The surface this antibody Fv covers is largely helical, with hydrophobic side chains lying among charged ones and loops at its edges. It belongs to an HPr family phosphocarrier from Ectothiorhodospiraceae. All structures and binding changes described here come from computer prediction, not laboratory measurement.

Target sequence: MNCQSEEHPQPNQGPTAVASQAMDIVNTLGLHARAAGKFSALAAEFPCQIRVTRGQRTVDGKSVMGLMMLAAGCGSQILVEAEGDQAEEALAALSRLVANGFDEGPGAPSPHPGDKGDD

Starting Fv: VH: QVQLVQSGAEVKKPGASVKVSCKASGYTVDYIRIHWVRQAPGQGLEWMGRILFEFGKTKYAPRLQDRVTMTRDTSTSTVYMELSSLRSEDTAVYYCAREMDLDGIAYWGQGTTVTVSS VL: DVVMTQSPLSLPVTLGQPASISCKSSQSLLDVGLEHNLHWFQQRPGQSPRRLIYKASNRDSGVPDRFSGSGSGTDFTLKISRVEAEDVGVYYCMQELELPLTFGQGTRLEIK

Computed backbone of the complex, before any changes:
């Protein structure tokens, strides 16, 4: 019995190449307004169609409002699908942005007023 | 600290091309867009286009898209703007400008004067 | 294209007095984050533009507090509470909501 059958959905389904990748949300605020802004702005640089799924909701990856509606918090996972020209390049770029916590890098301030002094 | 240092002034004849460079001192982060804006003598500012530094993705002003090309060299942290088929109305100071995160254009180069005269 | 209209285009001001510059856009500049993609730049004689205000009302680092921005939707204002000699120059608004990016015509501030 092969334990490798847990990957869902399958990449490369459909009439044209569809690439997909699961991405983990690692920044404290998750996919909030500024993070969604960075994601959508980067996605818009690529001509392919980009869809982002969390749970039962799928949204346009080039839509800030759509991305915010996913309510993807820290520690959650999103599935990113890219279809069309430059799909794999788009996924690689978006994966790097998400893995870097949307460049909310070292020394970023606490995102909430009540989070001061968490240390 | 980030500085944008542009190449020196140029004098060109109509029909020629010009290529202006803009070097970022320090580092250009992967997702930073570098814009080009020009200013004819005594006139306002006109956006020409921008390039996403890491990936080389470009967007151009529709009025210029058939004559402008923007490229970059990641190894030298330098972007280039080339304008072809020059006319006298292309005489201007050409600025590169860098975005600051999602807060828009923030930092400007010193400008490069391009003079097109017969 | 989003048309940006500044008024006045020429603004002579007595030293120490307030100044006000209007910028109107042909469409709302409000984005999803409830911020306005409207920025103000100062260009002193012979110099590159310098950002003063971003997202309509946020003063940039190192900008004196006599500069303030306000407005919403399509109507925006840059105010200088007390004009100083170093404030001479041309002021531009710029929208960054959609491409192509567009600037107002500029307002030339002079000391009279």
């Amino acid at each position: 019995m092969n334990c490798q059958s847990e990957e869902h959905p399958q990449p490369n389904q459909g009439p044209t190449a569809v690439a997909s990748q699961a991405m983990d949300i690692v920044n404290t605020l998750g996919l909030h307004a500024r993070a969604a802004g960075k994601f959508s702005a980067l996605a818009a640089e690529f001509p392919c169609q980009i869809r982002v799924t969390r749970g039962q909701r799928t949204v346009d990856g080039k839509s800030v409002m759509g991305l915010m509606m996913l309510a993807a918090g820290c520690g959650s996972q999103i599935l990113v699908e890219a279809e069309g020209d430059q799909a794999e390049e788009a996924l690689a770029a978006l994966s790097r942005l998400v893995a870097n916590g949307f460049d909310e890098g070292p020394g970023a301030p606490s995102p909430h007023p009540g989070d001061k002094g968490d240390d | 600290q980030v500085q944008l240092v542009q190449s020196g002034a140029e004098v060109k004849k109509p029909g020629a091309s010009v290529k202006v460079s803009c070097k970022a001192s320090g580092y250009t982060v992967d997702y930073i867009r570098i814009h080009w804006v020009r200013q004819a003598p005594g006139q306002g500012l006109e956006w020409m286009g921008r390039i996403l530094f890491e990936f080389g993705k470009t967007k151009y002003a529709p009025r210029l898209q058939d004559r402008v090309t923007m490229t970059r060299d990641t190894s030298t942290s330098t972007v280039y703007m080339e304008l072809s088929s020059l006319r006298s109305e292309d005489t201007a100071v050409y600025y590169c400008a860098r975005e600051m995160d999602l807060d828009g254009i923030a930092y400007w180069g010193q400008g490069t004067t391009v003079t097109v005269s017969s | 294209d989003v048309v940006m209209t500044q008024s006045p285009l020429s603004l002579p001001v007595t030293l120490g007095q307030p100044a006000s510059i209007s910028c109107k856009s042909s469409q709302s500049l409000l984005d999803v984050g409830l911020e306005h993609n409207l920025h103000w730049f100062q260009q002193r004689p012979g110099q590159s533009p310098r950002r003063l205000i971003y997202k309509a009302s946020n003063r940039d680092s190192g900008v004196p507090d006599r500069f303030s921005g306000s407005g919403s939707g399509t109507d925006f204002t840059l105010k200088i509470s007390r004009v100083e000699a170093e404030d001479v120059g041309v002021y531009y608004c710029m929208q960054e909501l959609e491409l192509p990016l567009t600037f107002g015509q500029g307002t030339r501030l002079e000391i009279k």

Numbering is sequential along each chain. Antibody residues are marked heavy or light, and all others are the target's. Each round mutates the incumbent, the best design so far.

## Round 1: CDR-H2

Heavy Phe55 rests against Leu42 and Ala93. What does adding a hydroxyl, through heavy Phe55→Tyr, do?

Computed binding goes up, and this variant becomes the incumbent. The pose shifts, but the ring keeps the same two partners, so the contacts alone do not explain the gain.

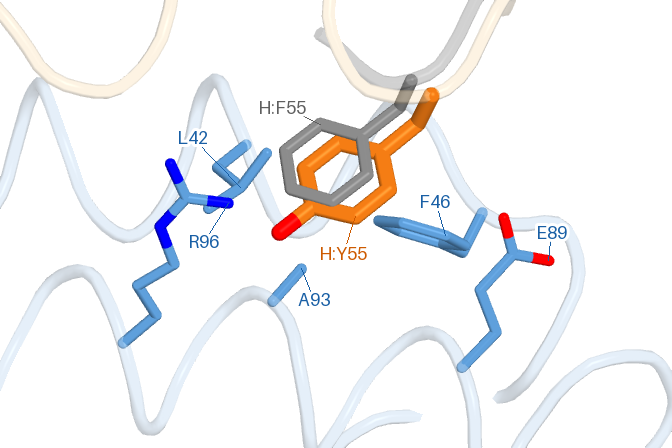
Heavy Phe55→Tyr near Leu42, Ala93 and Arg96, with the old side chain gray, the new one orange and target residues blue. Each close-up shows one of several predicted models, with close polar atoms joined by dashes; the text follows the consensus of the predictions, so the two can differ.

## Round 2: CDR-H1

In the incumbent, heavy Asp30 hydrogen-bonds to Asn100. How does heavy Asp30→Thr fare?

Computed binding goes up sharply, and the mutation is carried forward. In a shifted pose, threonine packs against Arg96 and Leu97, hydrogen-bonds to Asn100 and target Asp103, and makes backbone hydrogen bonds to Arg96 and target Asp103. Heavy Tyr31 also reaches Leu42. A small, neutral residue offering both a methyl and a hydroxyl seems to suit this partly hydrophobic, partly polar spot.

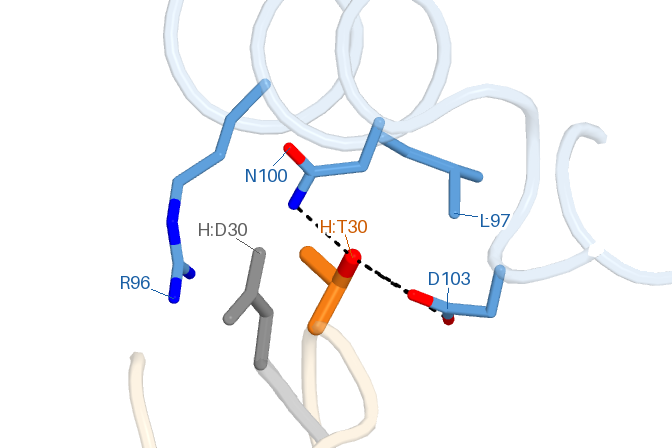
Heavy Asp30→Thr among target Arg96, Leu97, Asn100 and Asp103.

## Round 3: CDR-H1 and CDR-H3

Heavy Ile32 has no stable target contact, while heavy Met100 lies against Pro111 and His112. What follows from heavy Ile32→Asn with heavy Met100→Glu?

The pair is predicted to be very damaging. Neither new residue settles on the target, the pose moves, and heavy Val29 and heavy Thr30 lose target Asp103. Lost methionine packing or a disturbed CDR-H1 could be responsible.

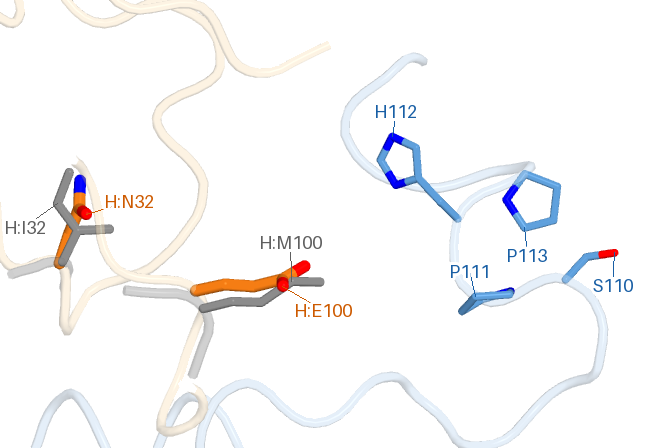
Heavy Met100→Glu and heavy Ile32→Asn, with target Ser110 through Pro113.

## Round 4: CDR-H2

Heavy Leu52 leans on Glu45. What is the effect of heavy Leu52→Phe?

Computed binding goes down steeply. No reliable pose emerges, so it is only a guess that the ring is too bulky for the space beside Glu45.

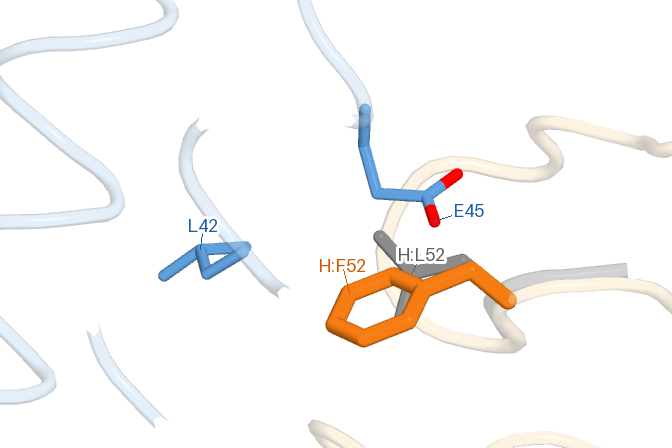
Heavy Leu52→Phe beside Leu42 and Glu45.

## Round 5: CDR-H1 and CDR-H2

Heavy Val29 touches target Asp103, and heavy Tyr55 now hydrogen-bonds to Arg96 besides contacting Leu42 and Ala93. What happens with heavy Val29→Phe plus heavy Tyr55→Phe?

Together they are predicted to impair binding severely. The pose changes, heavy Phe29 finds no lasting partner, heavy Phe55 keeps only Ala93, and heavy Thr30 loses part of its network, although heavy Arg33 gains packing against Glu45. Both the added bulk and the missing hydroxyl may contribute.

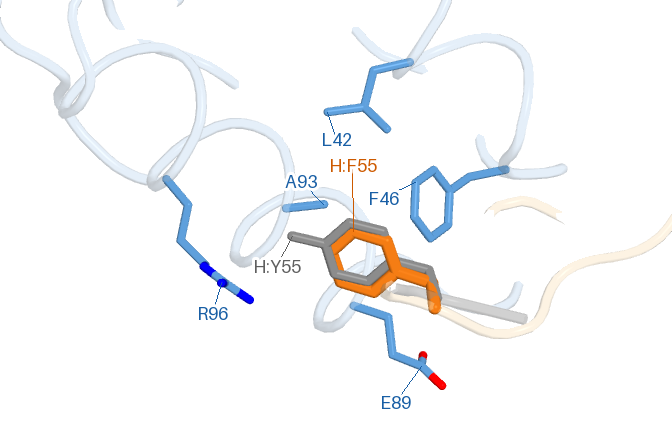
Heavy Tyr55→Phe near Leu42, Ala93 and Arg96.

## Round 6: CDR-H3 and CDR-L1

Heavy Met100 contacts Pro111 and His112, whereas light His36 has no consistent target partner. How do heavy Met100→Asp and light His36→Asn perform together?

Computed binding goes far down. Neither replacement engages the target steadily, and as the pose shifts, heavy Val29 and heavy Thr30 shed contacts. An acid may be a poor substitute for methionine, though the light mutation could share the blame.

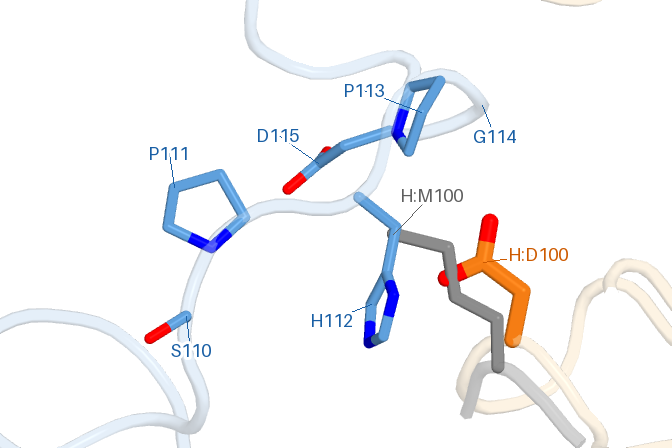
Heavy Met100→Asp with target Ser110 through Asp115.

## Round 7: CDR-H1

Heavy Thr30 engages target Arg96, Leu97, Asn100 and Asp103. What does heavy Thr30→Leu bring?

It is predicted to be highly damaging. Leucine touches Arg96 and Asn100 in an altered pose but makes none of threonine's hydrogen bonds, and light Val32 loses Met65. Packing alone appears insufficient here.

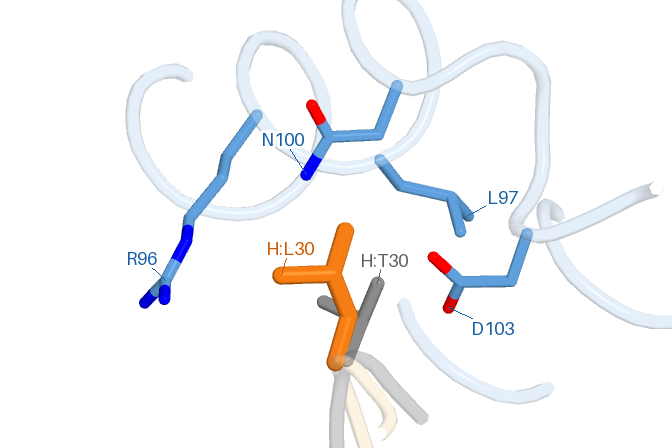
Heavy Thr30→Leu among target Arg96, Leu97, Asn100 and Asp103.

## Round 8: CDR-H1 and CDR-H3

Heavy Val29 meets target Asp103, and heavy Met100 meets Pro111 and His112. Where does heavy Val29→Ser with heavy Met100→Ile lead?

Computed binding goes down by a wide margin. Serine only grazes target Asp103, and isoleucine retains just His112. Heavy Thr30 loses some hydrogen bonding, and light Val32 leaves Met65. This round alone cannot separate the two mutations.

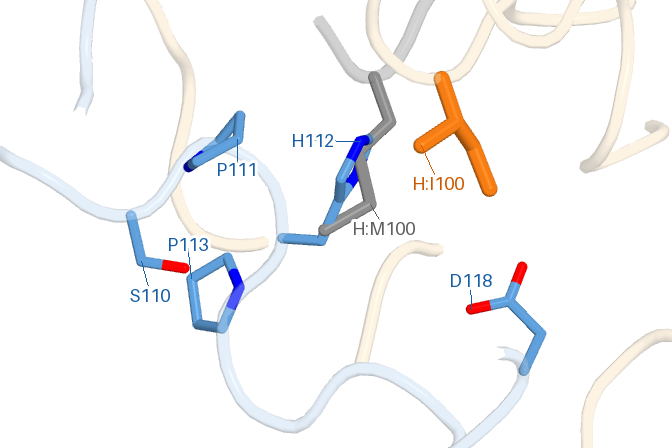
Heavy Met100→Ile near Pro111, His112 and Asp118.

## Round 9: CDR-H3

Heavy Asp103 forms a salt bridge with Arg34. How does the design respond to heavy Asp103→Tyr?

The mutation is predicted to impair binding greatly, and the complex cannot be modelled with confidence. Removing the negative charge facing Arg34 is a plausible cause, as is the added bulk.

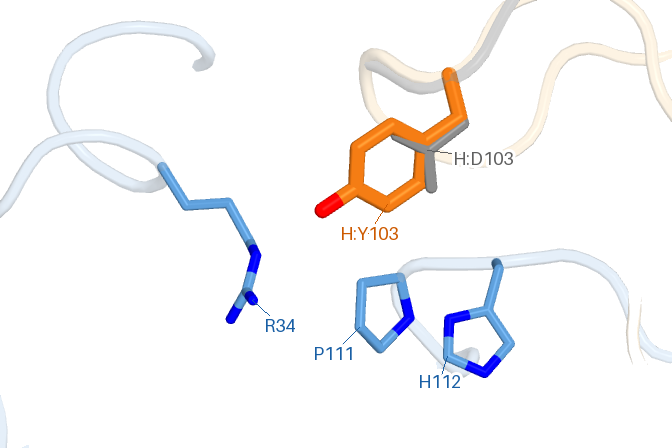
Heavy Asp103→Tyr with Arg34, Pro111 and His112.

## Round 10: CDR-H2 and CDR-H3

Heavy Lys57 lies along Glu45 and Phe46, hydrogen-bonds to Gln86 and forms a salt bridge with Glu89. Heavy Leu102 covers Arg34, Gly37 and Lys38. What comes of heavy Lys57→Leu with heavy Leu102→Pro?

Computed binding goes down sharply. Heavy Leu57 preserves the packing without the polar bonds, and heavy Pro102 loses Gly37. The cost may come from those losses or from proline constraining the loop.

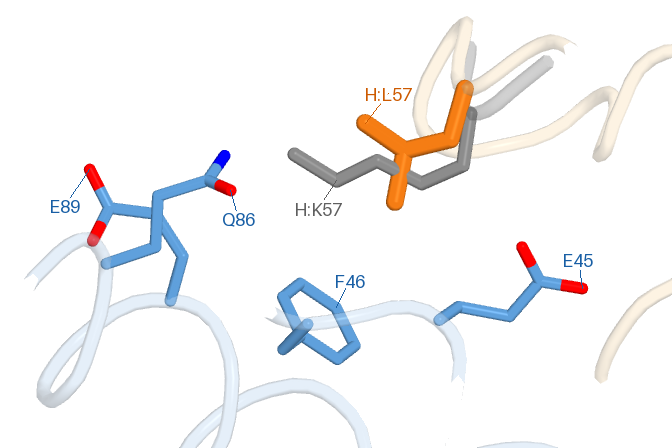
Heavy Lys57→Leu beside Glu45, Phe46, Gln86 and Glu89.

## Round 11: CDR-H1

Heavy Val29 sits against target Asp103. What does heavy Val29→Ser do by itself?

It is predicted to be tolerated, with binding about level, and the incumbent stays. The pose shifts and serine scarcely reaches target Asp103, so that packing seems dispensable. This points to heavy Met100→Ile, alone or in combination, as the likely problem in round 8.

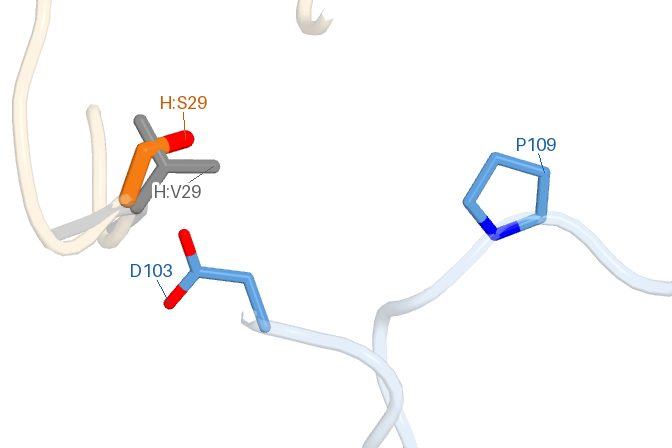
Heavy Val29→Ser near target Asp103 and Pro109.

## Round 12: CDR-H1 and CDR-H3

Heavy Thr30 contacts target Arg96, Leu97, Asn100 and Asp103, while heavy Met100 spans Pro111 and His112. What results from heavy Thr30→Asp with heavy Met100→Ile?

The combination is predicted to be very damaging. In a changed pose, aspartate has only a salt bridge to Arg96, and isoleucine touches only His112. Heavy Val29 and heavy Asp101 also lose packing. Earlier rounds suggest that both mutations contribute.

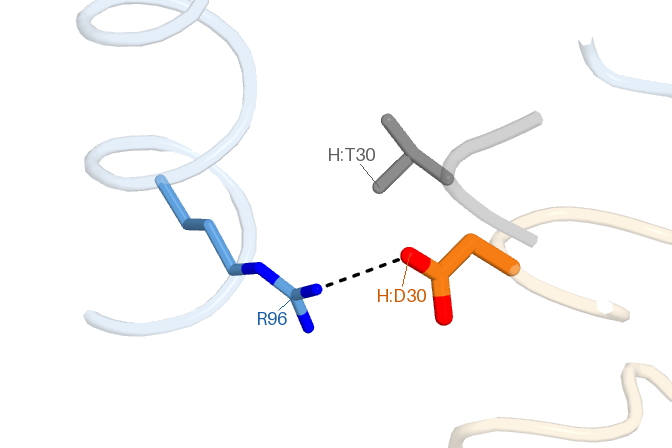
Heavy Thr30→Asp beside Arg96, with the old binder laid onto the new pose.

## Round 13: CDR-H1

Heavy Thr30 packs against Arg96 and Leu97, and hydrogen-bonds to Arg96, Asn100 and target Asp103. How does the similarly branched heavy Thr30→Ile compare?

Computed binding goes down steeply. The pose moves, isoleucine merely rests on Arg96, and heavy Val29 and heavy Asp101 lose packing. Threonine's advantage probably lies in its hydroxyl and small size, since branching alone does not reproduce it.

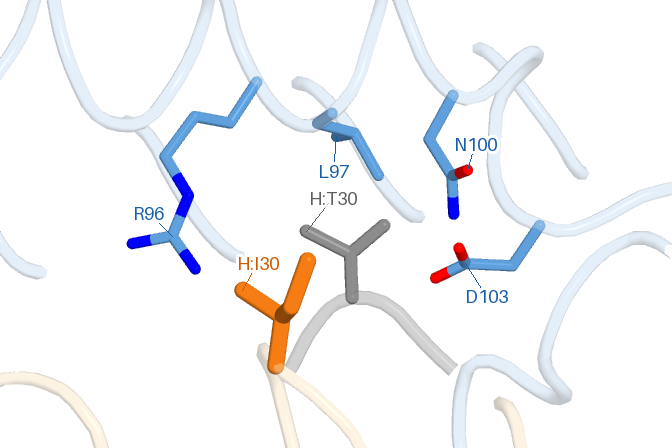
Heavy Thr30→Ile among target Arg96, Leu97, Asn100 and Asp103.

## Round 14: CDR-H3

Heavy Leu102 lies over Arg34, Gly37 and Lys38. What happens with heavy Leu102→Trp?

It is predicted to impair binding. The pose shifts, and tryptophan sits farther along the helix, on Lys38, Ala41 and Leu42. Heavy Asp101 gains a backbone hydrogen bond to Arg34 but stops packing against Lys38. Leucine may fit the surface over Gly37 better than a broad ring.

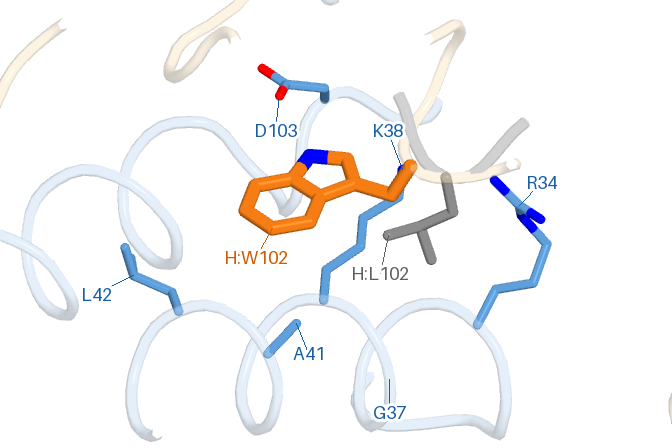
Heavy Leu102→Trp with Arg34, Gly37, Lys38, Ala41 and Leu42.

## Round 15: CDR-H2

Heavy Lys57 combines packing against Glu45 and Phe46 with polar bonds to Gln86 and Glu89. How does heavy Lys57→Phe fare?

Computed binding goes far down, leaving no trustworthy pose. Like leucine in round 10, phenylalanine lacks the charged tip that this polar, acidic patch seems to prefer.

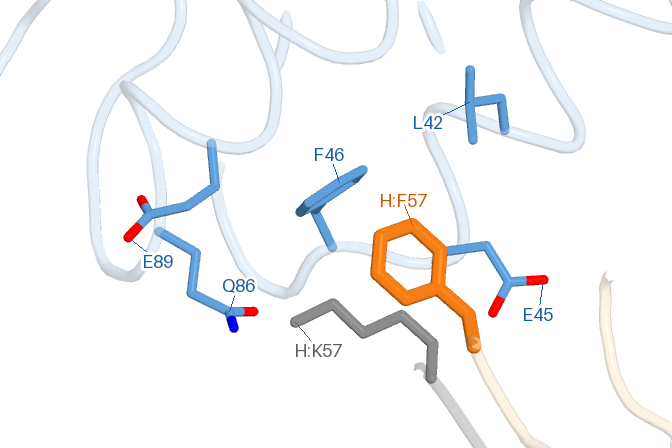
Heavy Lys57→Phe near Glu45, Phe46, Gln86 and Glu89.

## Round 16: CDR-H1 and CDR-L1

Heavy Arg33 forms a salt bridge with Glu45 and hydrogen-bonds to the Ala41 backbone. Light Val32 touches Val64 and Met65. What do heavy Arg33→Tyr and light Val32→Asn do together?

The pair is predicted to be advantageous, giving a new incumbent. Tyrosine packs against Glu45 and hydrogen-bonds to it, while asparagine keeps only Met65. Heavy Lys57 loses its Glu89 salt bridge, and heavy Asp101 its packing against Lys38. With heavy Arg50 already pairing with Glu45, a second arginine may be unnecessary, but neither mutation can be credited alone.

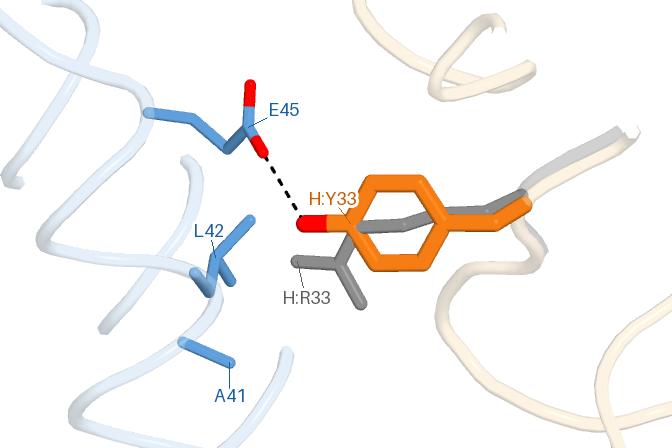
Heavy Arg33→Tyr beside Ala41, Leu42 and Glu45.

## What this target wants

The round 16 design is the best overall, with predicted binding far above the start. It carries heavy Asp30→Thr, heavy Arg33→Tyr, heavy Phe55→Tyr and light Val32→Asn.

Final Fv: VH: QVQLVQSGAEVKKPGASVKVSCKASGYTVTYIYIHWVRQAPGQGLEWMGRILFEYGKTKYAPRLQDRVTMTRDTSTSTVYMELSSLRSEDTAVYYCAREMDLDGIAYWGQGTTVTVSS VL: DVVMTQSPLSLPVTLGQPASISCKSSQSLLDNGLEHNLHWFQQRPGQSPRRLIYKASNRDSGVPDRFSGSGSGTDFTLKISRVEAEDVGVYYCMQELELPLTFGQGTRLEIK

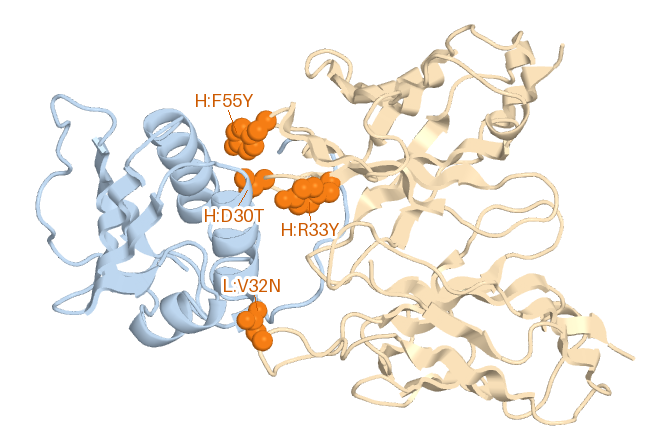
The final complex, with the target pale blue, the binder pale orange and side chains that differ from the start as orange spheres.

The predictions favor an interface carried by the heavy chain, with side chains that both pack and hydrogen-bond. The clearest case is the small, hydroxyl-bearing heavy Thr30, facing target Arg96, Leu97, Asn100 and Asp103. Heavy Tyr31 and heavy Tyr55 supply aromatic cover for Leu42, Ala93 and Leu97.

Around Glu45, the favored arrangement combines heavy Tyr33, aliphatic heavy Leu52 and positive heavy Arg50 and heavy Lys57, the last also reaching Gln86. Basic Arg34 and Lys38 are met by acidic heavy Asp101 and heavy Asp103, with heavy Leu102 over Gly37. Flexible heavy Met100 appears preferred by His112, although it is never mutated alone, while heavy position 29 accepts valine or serine.

The predictions argue against aspartate or larger hydrophobic residues at heavy position 30, and against the aromatic replacements tried at heavy positions 52, 57, 102 and 103. Less certainly, they also disfavor acids or isoleucine at heavy position 100.